Engineer: The target is a short chain dehydrogenase from Pedobacter, possibly just one domain of it, and the binder is a nanobody.

Target sequence: MTLEKNTLAVVLNGSSLQGITAAKNLIHQYNRVLLVGHDRTELKAAMTEIAKQCPADKILYVEADLTRKSELAKLICLVKDKFGGADYVENCMQIEDATALAAFQTALKAFEEAALNSLQLA

Starting nanobody: QVQLQESGGGLVQAGGSLRLSCAASRSLDDIDYMNWYRQPPGMQRELVATIFPEGYTEYADSVKGRFTISRDRARNTVYLQMNSLKPEDTGVYYCNARDNGLTKWEEKTYWGQGTQVTVSS

The predicted pose of the binder on its target:
């Protein structure tokens, strides 16, 4: 039996304070939340903190260096292949260099175009 | 990859106690959390208790105050102390380990074989 697709929110830099705060809100709006960050230990700690407010199986994580184009491409593949796409993306990356920020914002737009599902109103 | 073996089940009268053990084949340091589930006769498997490595625990409402999950890090073993047992606690109890990190595109979950608990009135 296939009802509606399970919904997914993706939180970039999800182990950051901003990322954890966003995820705590998103677990009430989406079936699953995927935390993306560069450090596995920080991601596990973030998952544990959020799981105090929801069933632990709602929180997933993946280690990825989001400043590298090849790792963003792999994340797109993961999201599409395992989840059929994302329903929301929260960007909590904190990039201070203006050139690096502009490059990341371009890559983020490409990620959103490739991985986000369109919302359909019933 | 991780093998889990439950023990400590058996027949006990209502009001009695049992302690279940779940021995892991190797260190659980890479595991995000451990669970006990139970499957009552003719019913679906249900979550009973959860323990995280730092010691935080959660329980199903039906067992709060009666069951305690604990961990022995040195022995790679998780326990379920079951007190004030009731006939409705009867079922097969399963140990479960979870890794919510998507390494190689997979959530990893590991199950034990189960141990039977029967509570007679």
């Amino acid at each position: 039996m296939t009802l509606e697709k399970n919904t997914l929110a993706v939180v970039l830099n999800g182990s950051s304070l901003q990322g954890i705060t966003a995820a705590k809100n998103l677990i009430h709006q989406y079936n699953r939340v995927l935390l993306v960050g560069h450090d596995r230990t920080e991601l596990k700690a973030a998952m544990t903190e959020i799981a105090k407010q929801c069933p632990a199986d709602k929180i997933l994580y993946v280690e990825a260096d989001l400043t590298r184009k090849s790792e963003l491409a792999k994340l797109i593949c993961l999201v599409k292949d395992k989840f059929g796409g994302a329903d929301y993306v929260e960007n909590c990356m904190q990039i201070e260099d203006a050139t690096a920020l502009a490059a990341f914002q371009t890559a983020l737009k490409a990620f959103e175009e490739a991985a986000l599902n369109s919302l359909q109103l019933a | 990859q991780v093998q889990l073996q439950e023990s400590g089940g058996g027949l006990v009268q209502a009001g009695g106690s049992l302690r279940l053990s779940c021995a892991a084949s190797r260190s659980l340091d890479d595991i995000d959390y451990m669970n006990w589930y139970r499957q009552p006769p003719g019913m679906q498997r249900e979550l009973v208790a959860t323990i995280f490595p730092e010691g935080y625990t959660e329980y199903a409402d039906s067992v709060k105050g009666r069951f305690t999950i604990s961990r022995d890090r040195a022995r790679n073993t998780v326990y379920l102390q079951m007190n004030s047992l009731k006939p409705e606690d009867t079922g097969v109890y399963y140990c479960n380990a979870r890794d919510n990190g998507l390494t190689k595109w997979e959530e990893k979950t590991y199950w034990g074989q189960g141990t039977q608990v029967t509570v007679s009135s």

Where do they meet?

Analyst: At a patch of target strands and neighbouring helices, where Leu60 and Tyr61 lie among positively charged residues such as Arg32, Lys44 and Lys82. All three binding loops of the nanobody, CDR1 to CDR3, take part. Every structure and outcome here is predicted by a model, and none is measured. Numbering runs sequentially along each chain, without an antibody scheme.

Engineer: Call the best design so far the reference. True or false: the I31L mutant binds less tightly than the reference.

Analyst: False; predicted binding is roughly equal. Ile31 in CDR1 only grazes the target's Lys44, and the similarly hydrophobic leucine does the same. The starting design remains the reference.

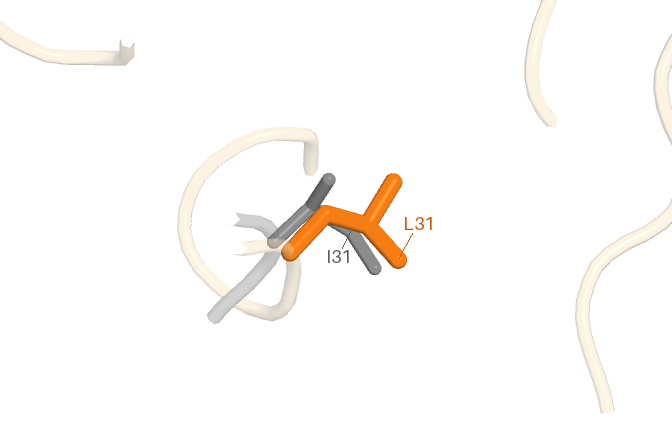
The I31L substitution, with the old side chain gray and the new one orange; target residues, blue in other close-ups, are too distant to appear. The close-ups each come from a single predicted structure, whose polar contacts are dashed; some don't hold up in repeat predictions, and the text doesn't count them.

Engineer: How would you rate Y56D?

Analyst: Most likely harmful to predicted binding. Tyr56 in CDR2 rests against the target's Lys52, which the shorter aspartate hardly reaches, so its opposite charge seems to be of little use. Binder Phe52 also loses contact with target Thr48, though binder Tyr33 picks up target Met47. Tyrosine stays.

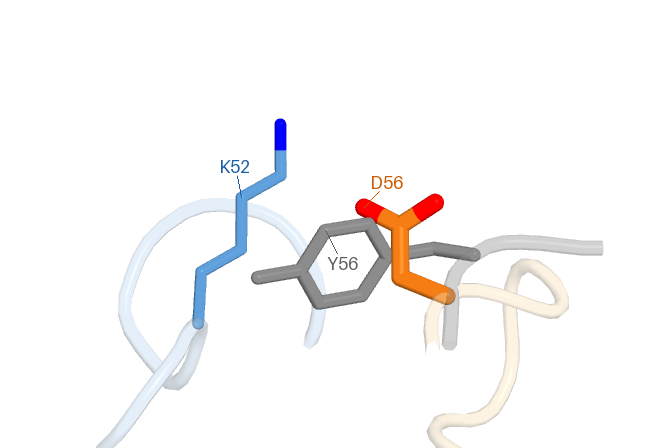
Y56D beside the target's Lys52.

Engineer: Tighter or looser binding after E107Y?

Analyst: Far looser, by prediction. Glu107 in CDR3 forms a salt bridge with the target's Arg32 and lies against its Leu60. With tyrosine, the nanobody cannot be placed reliably, so there are no new contacts to read. Losing the charge pair is a plausible cause.

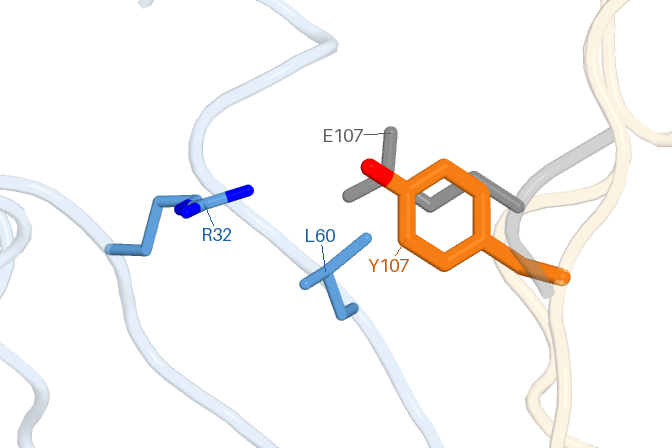
E107Y with the target's Arg32 and Leu60.

Engineer: Is the mutant combining F52Y, E54Q and N100F a weaker or stronger partner?

Analyst: Much weaker, the model suggests, with no dependable bound arrangement. In the reference, CDR2's Phe52 and Glu54 both touch target Thr48, and Phe52 also meets target Ala51. Asn100 in CDR3 hydrogen-bonds to the target backbone at Ala56, Ile59 and Tyr61. This mutant alone cannot tell us which change is responsible.

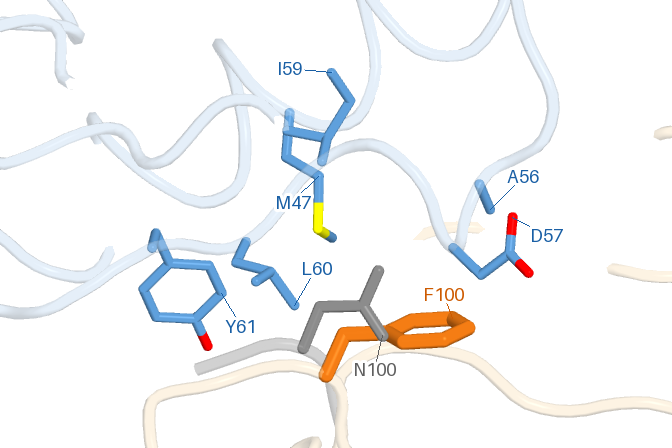
N100F, one of the three substitutions, near the target's Ala56, Ile59 and Tyr61.

Engineer: True or false: D29Y, Y33L and N100L together loosen binding.

Analyst: True, and the predicted loss is large. In CDR1, Asp29 has a backbone hydrogen bond with target Lys44, and Tyr33 leans on target Ala56. Both are replaced along with Asn100, and the mutant's position is too uncertain to show which contacts survive.

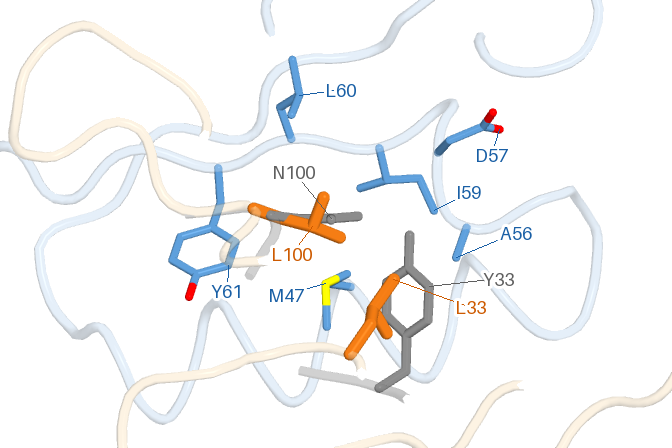
N100L and Y33L with target residues including Ala56, Asp57 and Tyr61.

Engineer: Rate the combination of G55D, N100T and K104Y.

Analyst: Very harmful, most likely; the model finds no convincing fit. Neither Gly55 in CDR2 nor Lys104 in CDR3 touches the target consistently in the reference. That casts suspicion on N100T without isolating it.

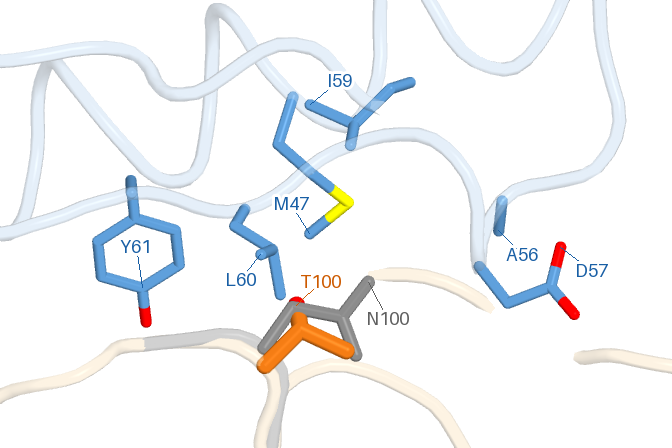
N100T, from the triple mutant, near the target's Ala56, Ile59 and Tyr61.

Engineer: Tighter or looser with D32E, E106I and E107G?

Analyst: Much looser in the prediction, with no trustworthy pose. Asp32 in CDR1 makes a salt bridge to target Lys44 and a hydrogen bond to target Tyr61, while Glu106 in CDR3 just brushes target Lys82. Glutamate keeps the charge at 32 but lengthens its reach, and glycine at 107 cannot pair with target Arg32. The effects cannot be separated.

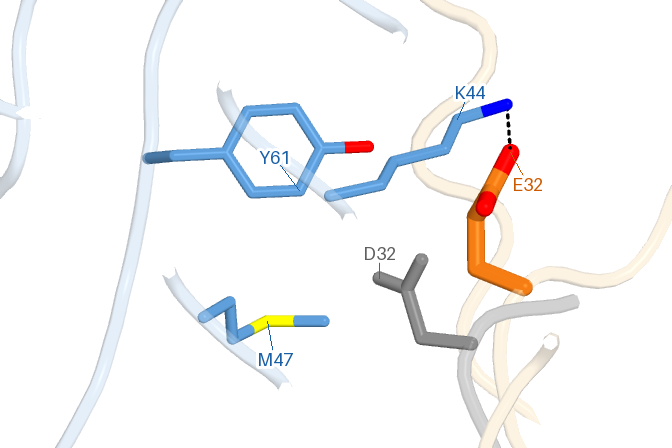
D32E with the target's Lys44, Met47 and Tyr61.

Engineer: Does N100F alone make a weaker or stronger partner?

Analyst: A far weaker one, as modelled. Asn100 nestles against the target's Leu60 and Tyr61 while its amide bonds to the backbone of target Ala56 and Ile59. Phenylalanine is bulkier and has no such polar group, which may be why the mutant finds no clear seat.

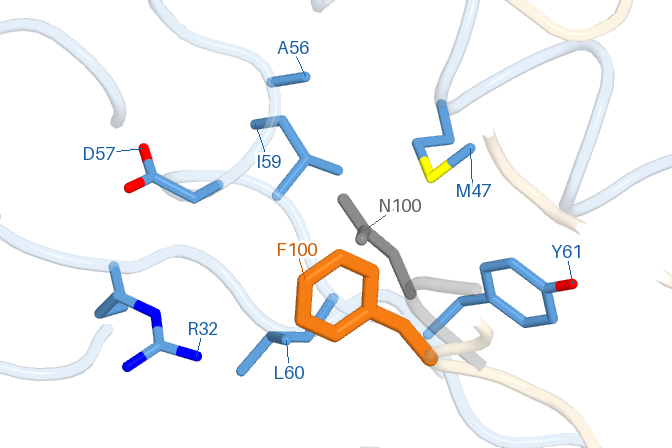
N100F among target residues including Arg32, Ala56, Ile59 and Tyr61.

Engineer: True or false: N100L by itself binds less tightly than the reference.

Analyst: True, by a wide predicted margin, and its placement is unresolved. Leucine is close to asparagine in size, so the missing side-chain hydrogen bonds look like a better explanation than bulk alone.

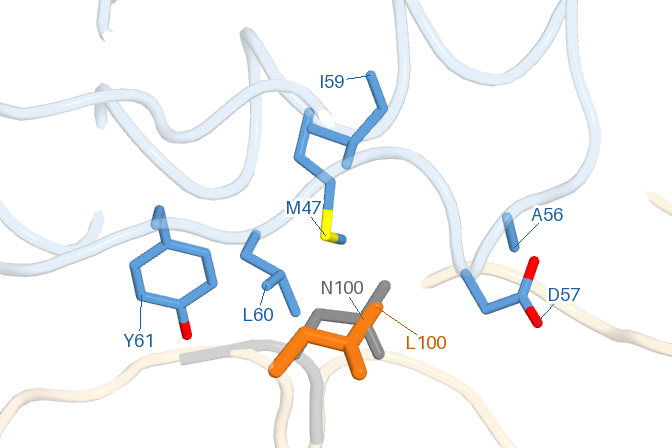
N100L with the target's Ala56, Ile59, Leu60 and Tyr61.

Engineer: How does Y33Q rate?

Analyst: Most likely very harmful, as the model no longer settles on a complex. Binder Tyr33 sits against target Ala56, and a flexible, polar glutamine may be a poor stand-in for the ring. That modest contact does not fully explain so large a drop.

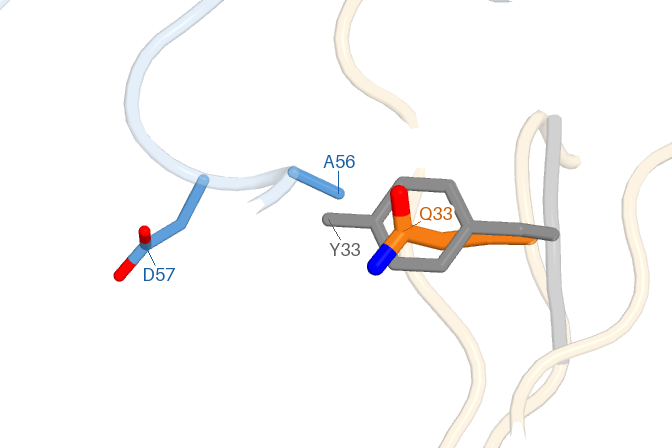
Y33Q beside the target's Ala56 and Asp57.

Engineer: Tighter or looser after N100T alone?

Analyst: Far looser, the prediction says, again without a reliable pose. Threonine can hydrogen-bond, but its short, branched side chain probably cannot reproduce the amide's links to target Ala56 and Ile59. Being polar is apparently not enough.

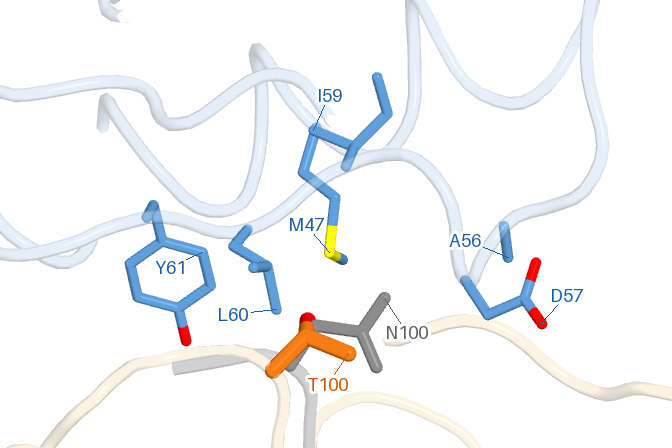
N100T with the target's Ala56, Ile59, Leu60 and Tyr61.

Engineer: Is the mutant with E54R, R98H and E107Q a weaker or stronger partner?

Analyst: Much weaker, it appears from the model, and its contacts are uncertain. Arg98 in CDR3 lies near the like-charged target Arg32, so histidine could ease repulsion. But glutamine at 107 gives up the salt bridge to that same arginine, and E54R reverses a charge beside target Thr48. No single substitution can be blamed.

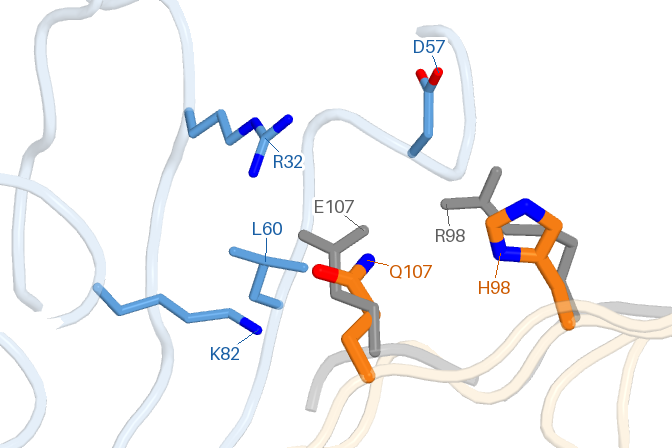
E107Q and R98H with the target's Arg32, Asp57, Leu60 and Lys82.

Engineer: True or false: the D32I mutant binds less tightly.

Analyst: True; computed binding falls sharply, and no credible pose emerges. Binder Asp32 touches target Met47 and bonds with target Lys44 and Tyr61. Isoleucine can supply neither the salt bridge nor the hydrogen bond, which probably accounts for the loss. The reference is still the starting design.

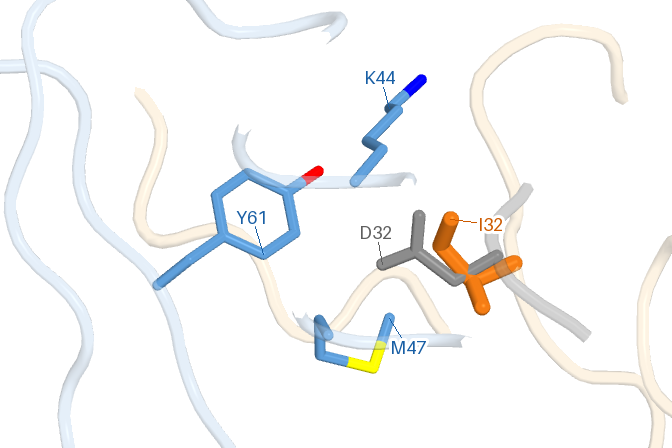
D32I with the target's Lys44, Met47 and Tyr61.

Engineer: Rate P53D.

Analyst: Most likely beneficial to predicted binding. Pro53 in CDR2 has no lasting contact with the target, whereas aspartate lies against target Lys44 and forms a salt bridge with it. That added pairing seems to outweigh binder Leu102 losing touch with target Leu34. This mutant becomes the reference.

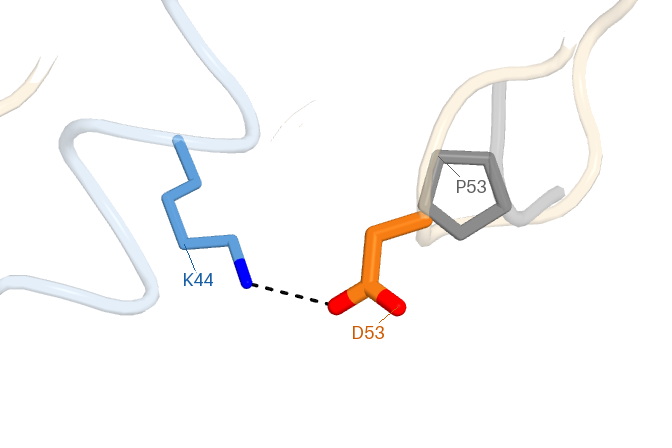
P53D beside the target's Lys44.

Engineer: Tighter or looser after Y56W?

Analyst: Neither, really, in the prediction. Tryptophan keeps tyrosine's contact with target Lys52 and adds target Thr48, while binder Thr103 loses a hydrogen bond to target Arg40. Either aromatic side chain seems to provide the packing that aspartate lacks. The reference keeps Tyr56.

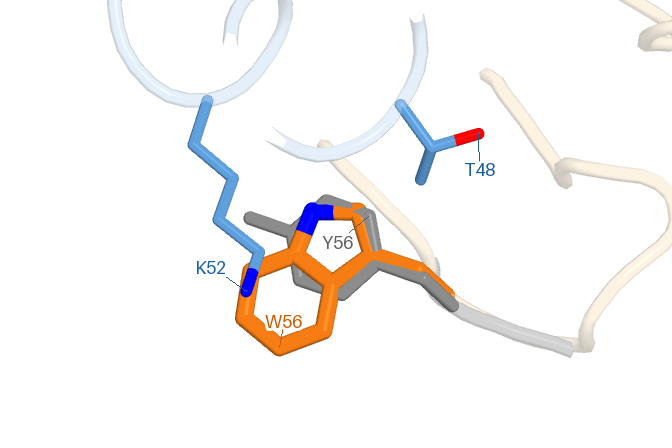
Y56W with the target's Thr48 and Lys52.

Engineer: With Asp53 in place, is the N100L mutant a weaker or stronger partner?

Analyst: Far weaker, as computed. This time the contacts can be read. Leucine keeps the backbone-to-backbone bond with target Tyr61 and fits against target Met47, Ala56, Leu60 and Tyr61. The hydrogen bonds to target Ala56 and Ile59 vanish, as does binder Asp32's salt bridge to target Lys44. Hydrophobic contact apparently cannot compensate, and Asn100 stays.

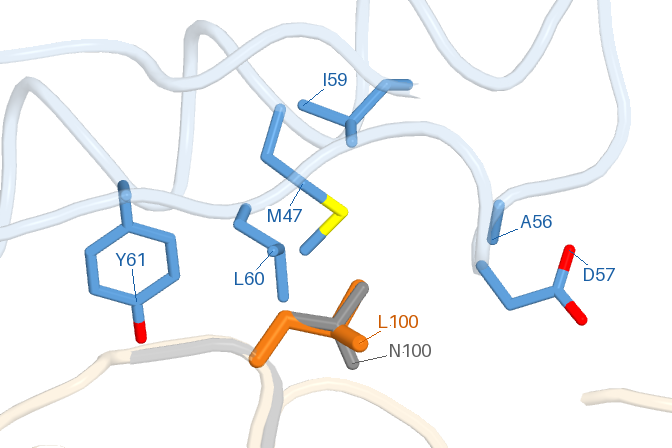
N100L among the target's Met47, Ala56, Ile59, Leu60 and Tyr61.

Engineer: True or false: the W105G mutant binds less tightly than the reference.

Analyst: False; it is predicted to bind more tightly. Trp105 in CDR3 covers target Val62, Lys74 and Leu78, while glycine only skims target Leu78 and Lys82. Binder Glu54 also loses target Thr48, and binder Asp99 and Thr103 lose their bonds to target Arg40. These contacts do not explain the gain. The mutant becomes the reference, with Asp53 retained.

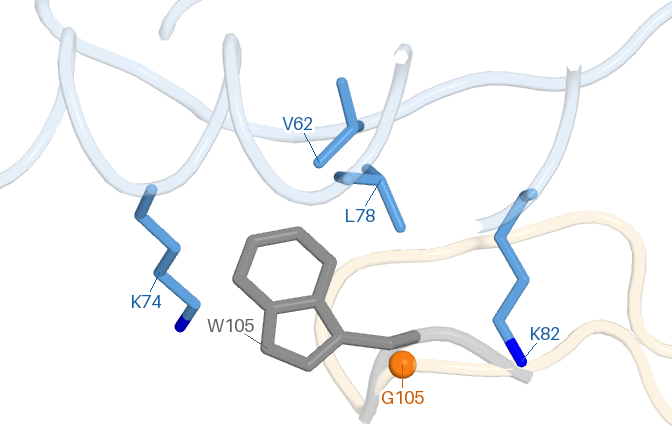
W105G with the target's Val62, Lys74, Leu78 and Lys82.

Engineer: How would you rate E58K, G101L and G105T together?

Analyst: Beneficial, most likely, going by the prediction. All three old residues have only marginal contact. Now Lys58 in CDR2 hydrogen-bonds to the backbone of target Ala51 and Cys54. In CDR3, Leu101 rests on target Arg40 and Tyr61, and Thr105 meets target Asp81 and Lys82, with a backbone hydrogen bond to the latter.

Elsewhere, binder Asp99 regains its salt bridge to target Arg40, and binder Leu102 and Glu107 reach target Lys82. In exchange, target Lys44 loses its salt bridge with binder Asp32 and its packing with binder Asp53, and binder Phe52 parts from target Met47. Broader contact plausibly explains the gain, though no one substitution can take the credit. All three are carried forward.

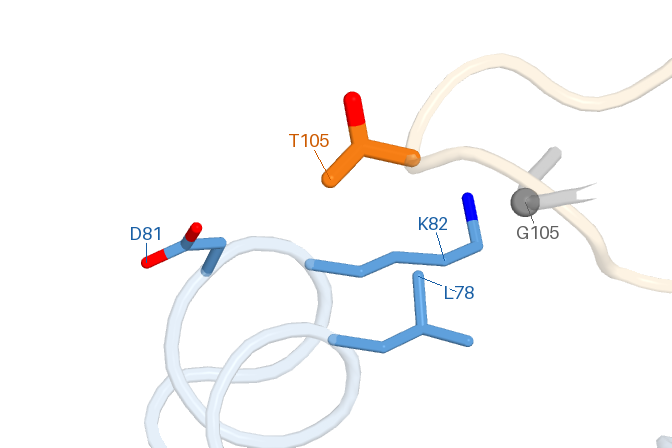
G105T with the target's Leu78, Asp81 and Lys82, the old binder overlaid on the new pose.

Engineer: Which design is best overall?

Analyst: That last mutant, which differs from the start by P53D, E58K, G101L and W105T. It is predicted to bind far better than the starting nanobody, and its interface is modelled with confidence.

Final nanobody: QVQLQESGGGLVQAGGSLRLSCAASRSLDDIDYMNWYRQPPGMQRELVATIFDEGYTKYADSVKGRFTISRDRARNTVYLQMNSLKPEDTGVYYCNARDNLLTKTEEKTYWGQGTQVTVSS

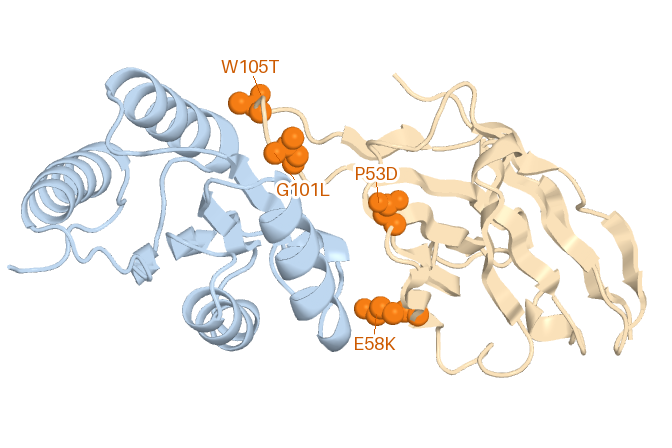
The whole final complex, with the target pale blue, the binder pale orange and side chains that differ from the start as orange spheres.

Engineer: What does this target want from a binder?

Analyst: The predictions favor asparagine at binder position 100, where its amide bonds to the target backbone. They also favor Glu107 opposite target Arg32, Asp32 against target Tyr61, and the ring of Tyr33 over target Ala56. Aspartate at 53 helps, apparently by pairing with target Lys44, and position 56 accepts tyrosine or tryptophan beside target Lys52. Binder Leu102 holds a largely hydrophobic patch, though no mutant tests it.

Lys58, Leu101 and Thr105 are favored as a set. At 105, even glycine is preferred to tryptophan, so more contact does not always mean better predicted binding. The changes to avoid are phenylalanine, leucine or threonine at 100, isoleucine at 32, tyrosine at 107, and trading the rings at 33 and 56 for glutamine and aspartate, respectively.